Mutating a minibinder against a nucleotidyl transferase domain

A helical methionine sits at the centre of this site, with side chains from both helices of the binder gathered around it. It belongs to our target, a polymerase nucleotidyl transferase domain-containing protein from Actinomycetes. All structures and binding effects here are computed rather than measured, so they may be mistaken.

Target sequence: MESLASVAERCDAAVETARAELVTAVRRAYAQGMTQAEIAGQIGRSQPEVNRLLRFHGSSSRARALRDHSTRIRAAIRDAGGARVRVFGSTANGTDRPDSDVDLLFDMRKPLSLMQLSTLERELSGLIGARVDLVPESSIRPDLRERILQQAVPL

Starting binder: SLYLPMKFEGGEEEEFEERNKDLDKYYTKIWLKLEGDYDAQIEIKKEFSRELYKEYEKFMKER

Modelled complex:
């Protein structure tokens, strides 16, 4: 007879796998032009639930800090003239360590100076409690661009 | 990454930024002109960070 702990572990893994499949399908549908309302209707969920499925879901301590402060992070980027904050790198993959940098991607819609970027990184680092590497999309290494953009998850 | 372990109190950050606005303009202009050349852009960011941190250390000693 399988132990209760073993059953729980197996069931938790199955739930995680099923959730990942749904997230992948929802992200693909959205990328292909389906509206969040259409997606919500098709999967039997609310629009707020679809929005949450499309956003960042990491569970590490720094991933939780990102989610807890997401409104303030987005506001700081917007106030600087940027937009579309996304998580990439180890934090997006769920492979981050306690001393990993947090990699954030954004659209730099108005040119920012290096001082402004530095100040913004310090502000975000303070909010998250971890070192932030803030990267404008225009500064992505060309040979990594496709991979990073596929990996990046909206905050 | 432009991470710098600088800490400021009160209006110190605004004063520090104003004192270093010419350094910022110089490196930012070069950095923006190098868009598309990732390795060069990274080197300019590193050089800016080093120079800015030297100025930070001077700023802190004036306290």
């Amino acid at each position: 007879m399988e132990s209760l702990a073993s059953v729980a572990e197996r069931c938790d893994a199955a739930v995680e796998t099923a959730r990942a499949e749904l997230v992948t399908a929802v992200r693909r549908a959205y990328a292909q032009g389906m509206t969040q309302a259409e997606i919500a209707g098709q999967i039997g969920r609310s629009q707020p639930e679809v929005n949450r499925l499309l956003r960042f879901h990491g569970s590490s301590s720094r991933a939780r800090a990102l989610r807890d402060h997401s409104t303030r992070i987005r506001a700081a980027i917007r106030d600087a003239g940027g937009a579309r904050v996304r998580v990439f790198g180890s934090t997006a993959n769920g492979t981050d360590r306690p001393d990993s940098d947090v990699d954030l991607l954004f659209d730099m819609r108005k040119p920012l100076s290096l001082m402004q970027l530095s100040t913004l990184e310090r502000e975000l680092s303070g909010l998250i409690g971890a070192r932030v590497d803030l990267v404008p999309e225009s500064s992505i290494r060309p040979d990594l661009r496709e991979r990073i953009l596929q990996q990046a998850v909206p905050l | 990454s432009l991470y710098l372990p600088m800490k400021f109190e009160g209006g110190e950050e605004e004063e520090f930024e104003e004192r270093n606005k010419d350094l910022d303009k110089y490196y930012t202009k070069i950095w923006l002109k190098l868009e598309g050349d990732y390795d060069a852009q990274i080197e300019i960011k590193k050089e800016f960070s080093r120079e800015l941190y030297k100025e930070y250390e001077k700023f802190m000693k004036e306290r």

The binder has 63 residues, so every residue numbered above 100 belongs to the target. The methionine is Met115, on a helix that also presents Leu114, Leu117, Glu121 and Arg122. The binder's N-terminal loop lies against this helix and reaches Arg131 and Asp133, while its second helix meets the target loop around Ile140.

1. With Tyr3Phe, Tyr38Phe and Leu52Tyr, computed binding goes up. On helix 2, Phe38 keeps the tyrosine's contacts with Ile140 and Arg141 and adds Ser139 and Pro142, perhaps because a ring without a hydroxyl settles more easily against this loop. Phe3 retains the backbone hydrogen bond to Glu121 and picks up Arg122, while Tyr52 covers Met115 as leucine did. The credit cannot be divided, and all three mutations carry forward in the best design so far.

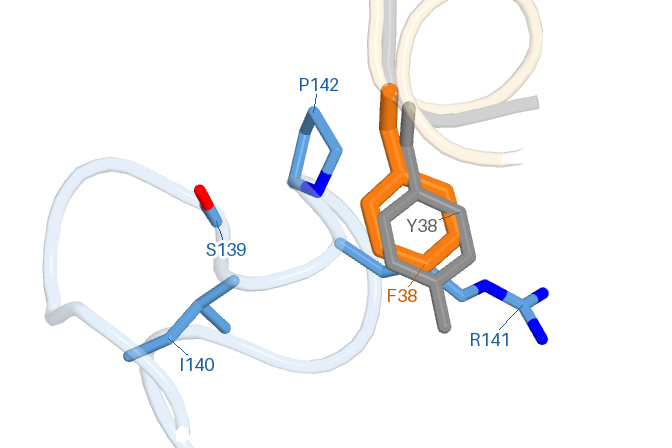
Tyr38Phe beside Ser139, Ile140, Arg141 and Pro142, with the old side chain gray, the new one orange and target residues blue. The close-ups each come from a single predicted structure, whose polar contacts are dashed; the text follows the consensus of the predictions, so the two can differ.

2. Phe3Asn with Phe8Trp, both in the N-terminal loop, is predicted to destabilize the complex strongly. Asn3 bonds to the Val132 backbone but gives up Glu121 and Arg122, and the larger Trp8 still only grazes Arg122. Phe38 also loses Ile140 and Pro142, so the disturbance seems to spread across the interface. Neither mutation is kept.

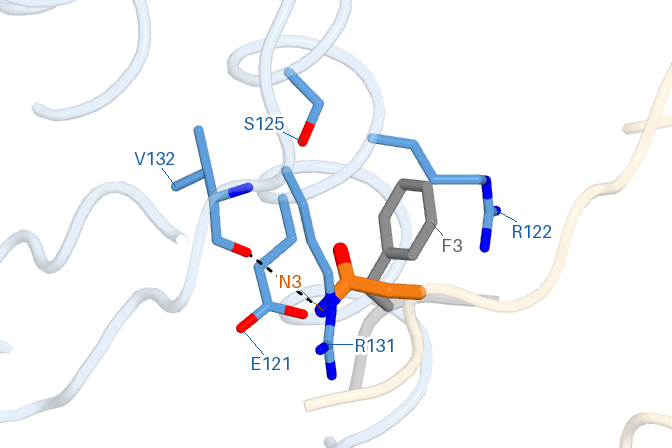
Phe3Asn with target Glu121, Arg122, Arg131 and Val132.

3. Leu2Met, Phe8Leu and Glu35Ser are together predicted to be highly deleterious. Leu2 rests against Leu114, Leu117 and Ser118, with backbone hydrogen bonds to Ser118 and Glu121, whereas Met2 merely brushes Glu121. Branched leucine may seat the loop better on this helix. Leu8 makes no lasting contact, and Ser35 moving onto Ser138 does not rescue the variant.

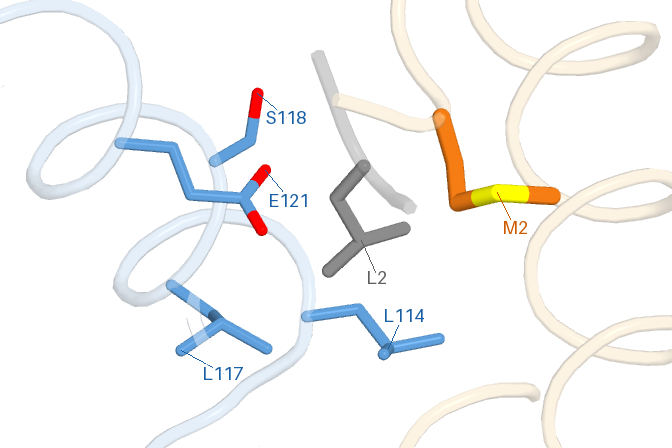
Leu2Met with target Leu114, Leu117, Ser118 and Glu121.

4. Glu13His and Asp24Phe, on helix 1, send computed binding sharply down. No reliable pose emerges, so we can only reason from what is removed. Glu13 forms a salt bridge with Arg122, and Asp24 hydrogen-bonds to Ser113 and the backbone of Leu114 and Met115. A carboxylate suits the free amides at the start of a helix, and phenylalanine cannot accept those bonds.

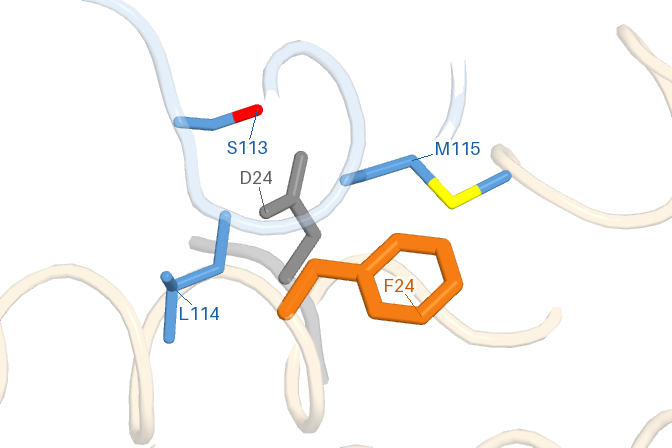
Asp24Phe with target Ser113, Leu114 and Met115.

5. Phe3Thr with Phe38Tyr is predicted to be deleterious. Thr3 touches Ser118 and bonds to Glu121, but lacks the ring that lay against Arg122 and Arg131. The restored Tyr38 keeps Ser139 and Arg141 while losing Ile140 and Pro142. That fits a preference for a nonpolar ring here, although either mutation could be responsible.

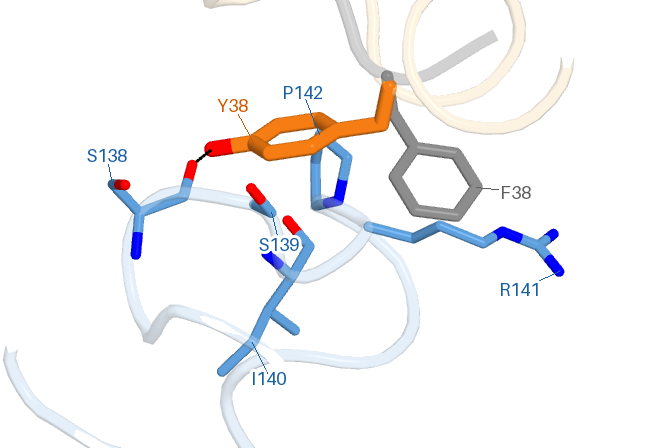
Phe38Tyr with target Ser139, Ile140, Arg141 and Pro142.

6. Combining Glu13Asn, Trp31Phe and Lys45Leu is predicted to destabilize the complex severely, leaving its geometry uncertain. Neutral Asn13 cannot form the Arg122 salt bridge, and Phe31 offers less surface than tryptophan to Met108, Leu114 and Leu117. Lys45 only skims Leu114, so its contacts tell us little.

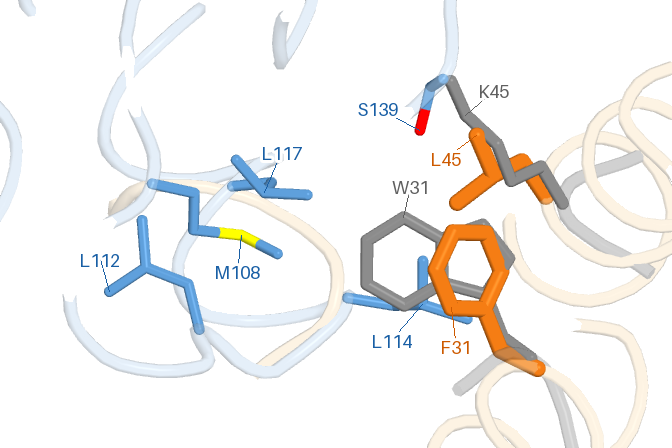
Trp31Phe and Lys45Leu, laid onto the earlier pose, with target Met108, Leu114 and Leu117.

7. For Phe8Ser, Glu13Thr and Asn20Met, computed binding goes down steeply. The binder shifts, and although Met20 now lies against Met115, neither Ser8 nor Thr13 holds onto the target. The salt bridge from position 13 is gone, and Glu17 lets go of Met115 and Thr119. A new pairing of Asp39 with Arg141 apparently cannot compensate.

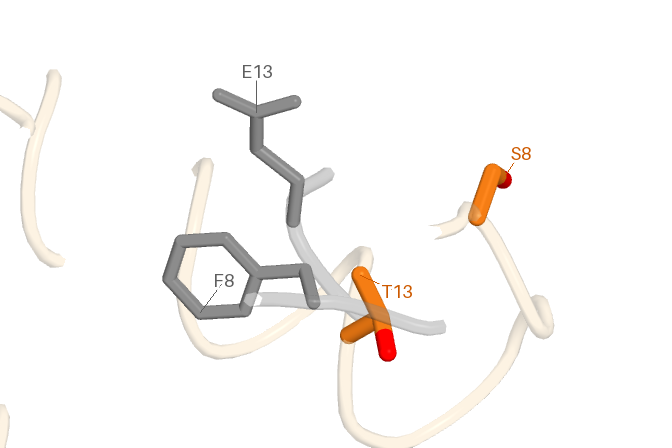
Glu13Thr and Phe8Ser, with the old binder laid onto the new pose and no target residue near enough to draw.

8. The variant carrying Leu2Arg, Asn20Trp and Asp24His is predicted to be strongly deleterious. It cannot be placed with confidence, but each change has a plausible cost. Arg2 brings charge to a leucine patch, Trp20 adds bulk beside Met115, and His24 removes the carboxylate capping the target helix.

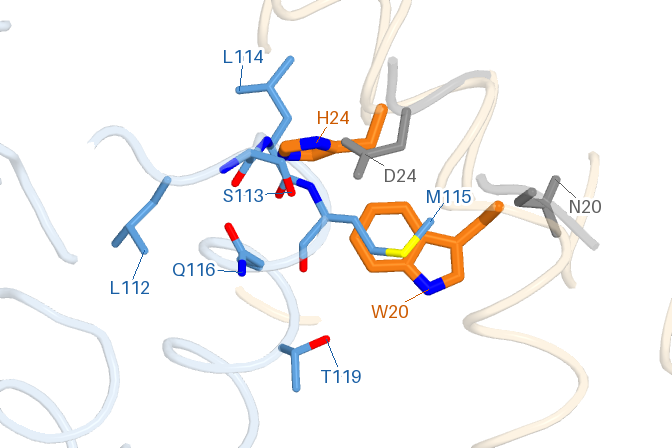
Asp24His and Asn20Trp, laid onto the earlier pose, with target Ser113, Leu114, Met115 and Thr119.

9. Leu2Phe and Phe48Leu take computed binding far down, with no dependable pose. Both original side chains touch Leu114, and Phe48, on helix 2, also covers Met115. Since the replacements remain hydrophobic, shape probably matters at one or both positions.

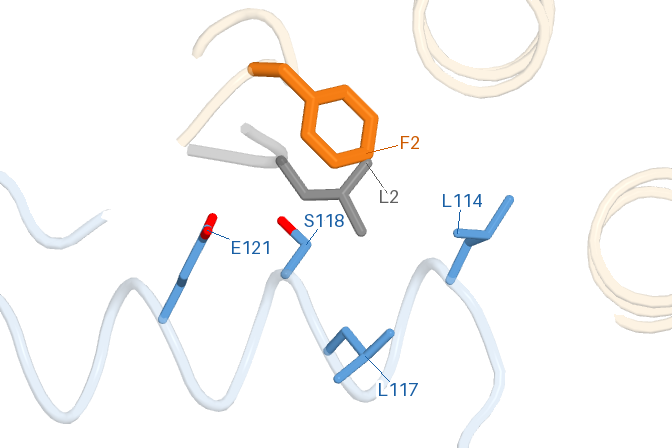
Leu2Phe with target Leu114, Leu117, Ser118 and Glu121.

10. Ser1Glu plus Gln41Asn is predicted to destabilize the complex greatly, and the binding mode is unresolved. Ser1 sits against Asp133 and bonds to it through the backbone, so a glutamate there may be repelled. Gln41, on helix 2, hardly reaches Ser139, but an effect of shortening it cannot be excluded.

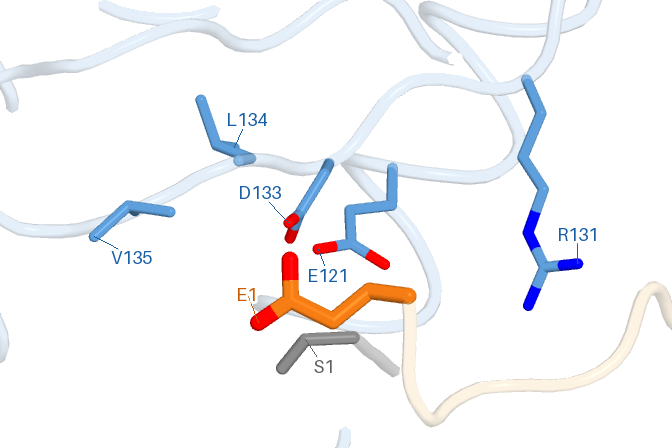
Ser1Glu, laid onto the earlier pose, with target Glu121, Arg131 and Asp133.

11. Ile30Leu with Trp31Tyr, late in helix 1, is predicted to stabilize the complex. Tyr31 gives up the tryptophan's contacts with Met108 and Leu117, keeps Leu114 and hydrogen-bonds to Ser139. A ring with a polar tip may suit this border between nonpolar and polar surface. Position 30 has no stable target contact before or after, though it could act indirectly. Elsewhere, Glu17 gains a salt bridge with Arg122 and the Phe3 backbone bonds to Arg131, while Asp24 loses its bond to Leu114. Both mutations join the best design so far.

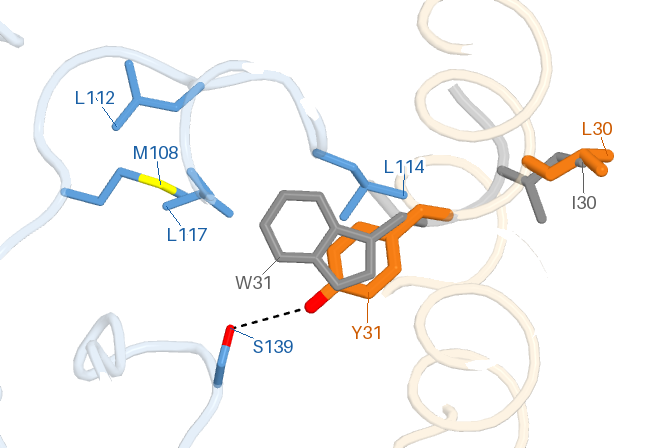
Trp31Tyr and Ile30Leu with target Met108, Leu114, Leu117 and Ser139.

12. When Lys21Leu, Phe38Leu and Lys45Arg are added, computed binding goes down. The binder moves, and position 38 trades Ile140, Arg141 and Pro142 for Val135 and Ser139. Leu21 loses the lysine's faint contact with Met115. Arg45 looks productive, touching Leu114, bonding to Ser118 and pairing with Glu121, yet these gains seem not to offset the rearrangement, and the variant is dropped.

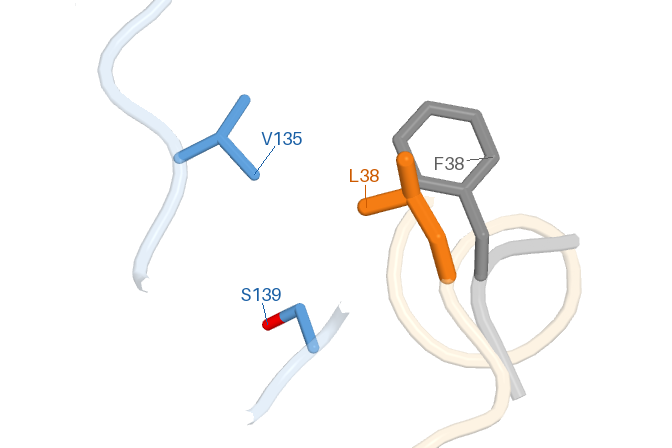
Phe38Leu with target Val135 and Ser139, the old binder laid onto the new pose.

13. Phe8Tyr alongside Phe38Leu is predicted to be very deleterious. Leu38 again moves to Val135 and Ser139 in an altered pose. Tyr8 leaves Arg122, against which Phe8 now rests, and the Glu13 salt bridge breaks too. Losing this hold on Arg122 may explain the larger drop than in variant 12.

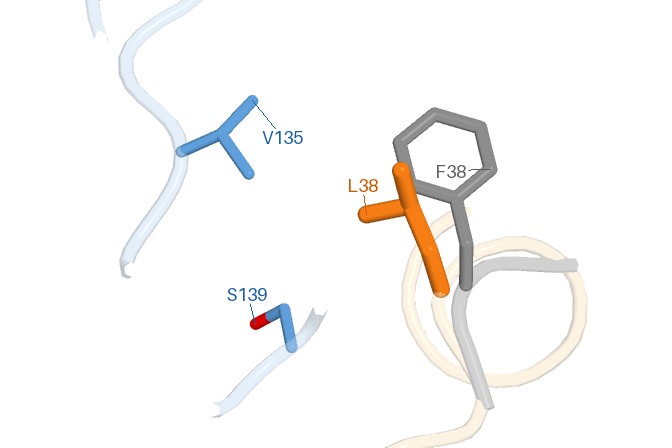
Phe38Leu near target Val135 and Ser139, with the old binder superposed on the new pose.

14. Asn20Tyr, Asp24Glu and Thr28Tyr are predicted to destabilize the complex markedly, and no trustworthy pose results. Asp24 and Thr28 are short polar residues that meet Ser113 and the backbone at the start of the target helix. Glutamate keeps the charge but may overshoot, and two added tyrosines could crowd this close approach.

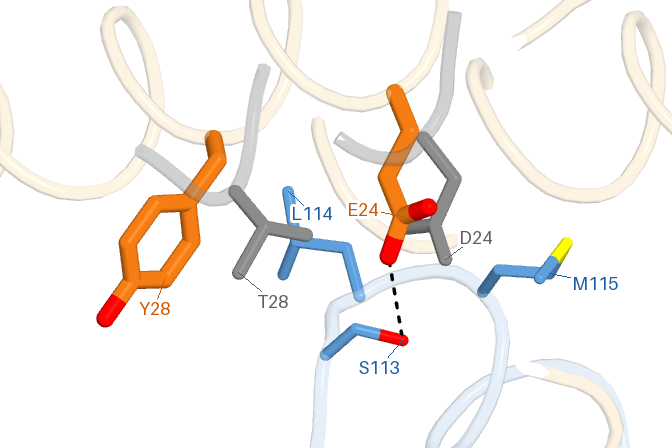
Asp24Glu and Thr28Tyr with target Ser113, Leu114 and Met115.

15. With Phe38Tyr, Phe48Leu and Tyr52Arg, all on helix 2, computed binding goes down heavily. The placement is uncertain, but the mutations remove two rings from Met115, introduce a charge beside it and return a hydroxyl to the ring facing Ile140. Poorer nonpolar packing is a reasonable guess.

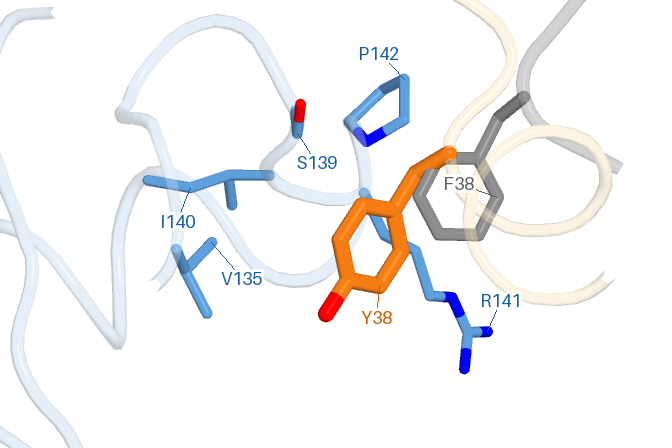
Phe38Tyr with target Val135, Ile140, Arg141 and Pro142.

16. Phe3Tyr and Phe48Trp together are predicted to be severely deleterious. Tyr3 still touches Arg131 but loses the backbone bond to it, along with Leu117 and Ser118. Trp48 keeps Leu114 and Met115 and extends to Ser118, where it may compete with the binder's loop. The Glu17 salt bridge and the contact of Phe38 with Ile140 also disappear.

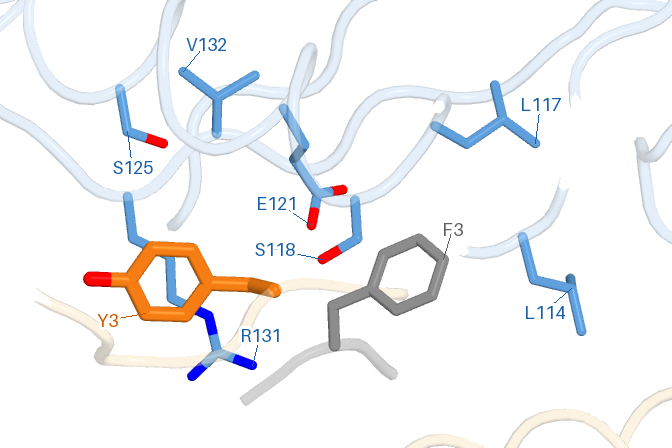
Phe3Tyr with target Leu117, Ser118, Glu121 and Arg131.

17. Pairing Phe38Leu with Phe48Tyr drives computed binding far down, without a convincing pose. Leucine lacks the flat face that Phe38 offers Ile140, Arg141 and Pro142, and Tyr48 may bury an unsatisfied hydroxyl against Leu114 and Met115.

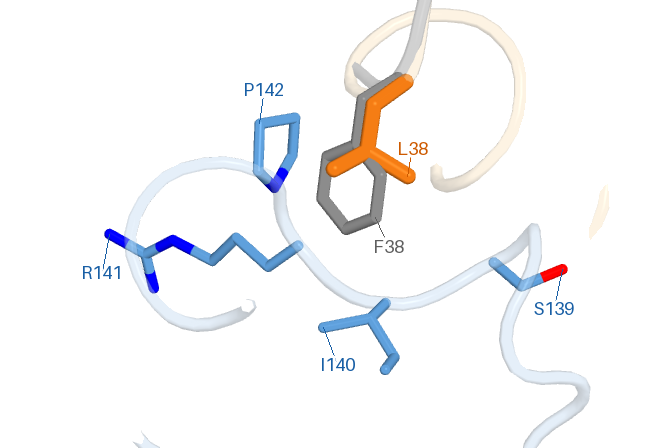
Phe38Leu, laid onto the earlier pose, with target Ser139, Ile140, Arg141 and Pro142.

18. Ser1Thr with Tyr27Ile is predicted to destabilize the complex strongly. Ser1 bonds to Glu121 and Arg131 and touches Asp133, whereas Thr1 finds no consistent partner. On helix 1, Ile27 meets Leu114 more fully than tyrosine did, but the binder repositions and Phe3 loses Leu117, Ser118 and its bond to Arg131. Either mutation could be what dislodges the loop.

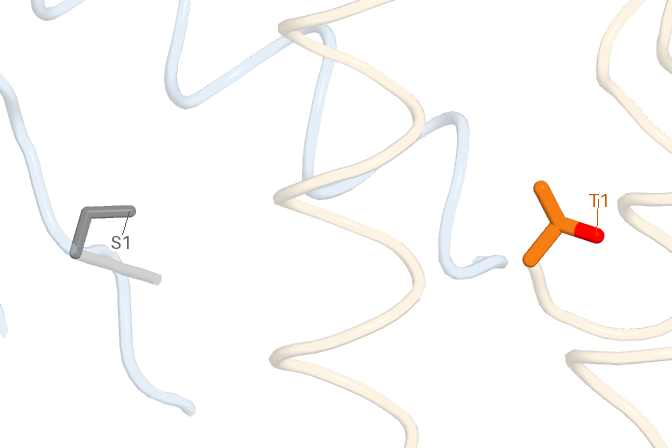
Ser1Thr, with the old binder laid onto the new pose and no target residue close enough to show.

The best design overall is variant 11, whose computed binding is far above that of the start. It carries Tyr3Phe, Ile30Leu, Trp31Tyr, Tyr38Phe and Leu52Tyr.

Final binder: SLFLPMKFEGGEEEEFEERNKDLDKYYTKLYLKLEGDFDAQIEIKKEFSREYYKEYEKFMKER

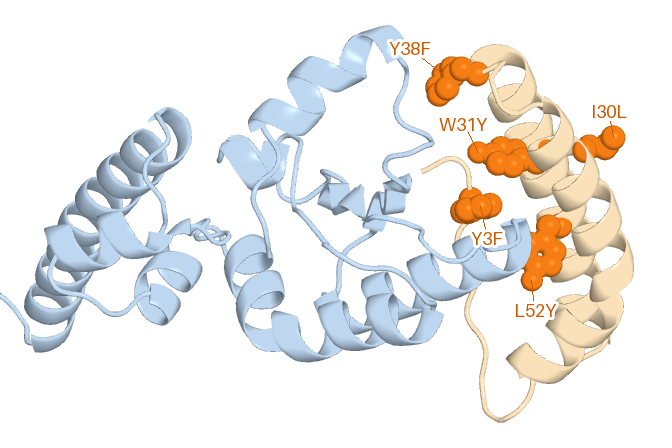
The final complex, with the target pale blue, the binder pale orange and side chains that differ from the start as orange spheres.

Since no mutation is tested alone, the preferences at each position are inferences. The predictions favor aromatic cover for the target's Leu114 and Met115, supplied by Phe48, Tyr52 and Tyr31, whose hydroxyl can also reach Ser139. They favor short polar Asp24 and Thr28 at the start of that helix, and acidic Glu13 and Glu17, supported by Phe8, at Arg122. At the edges they favor a small Ser1 and plain phenyl rings, with Phe3 against Leu117 and Ser118 and Phe38 against Ile140 through Pro142. Leu2 is worth keeping, as every variant replacing it fares much worse, although it is not among the final design's main contacts. The predictions argue against removing the charge at 13, enlarging 24, or replacing the phenylalanines at 3, 8, 38 and 48, even with close relatives.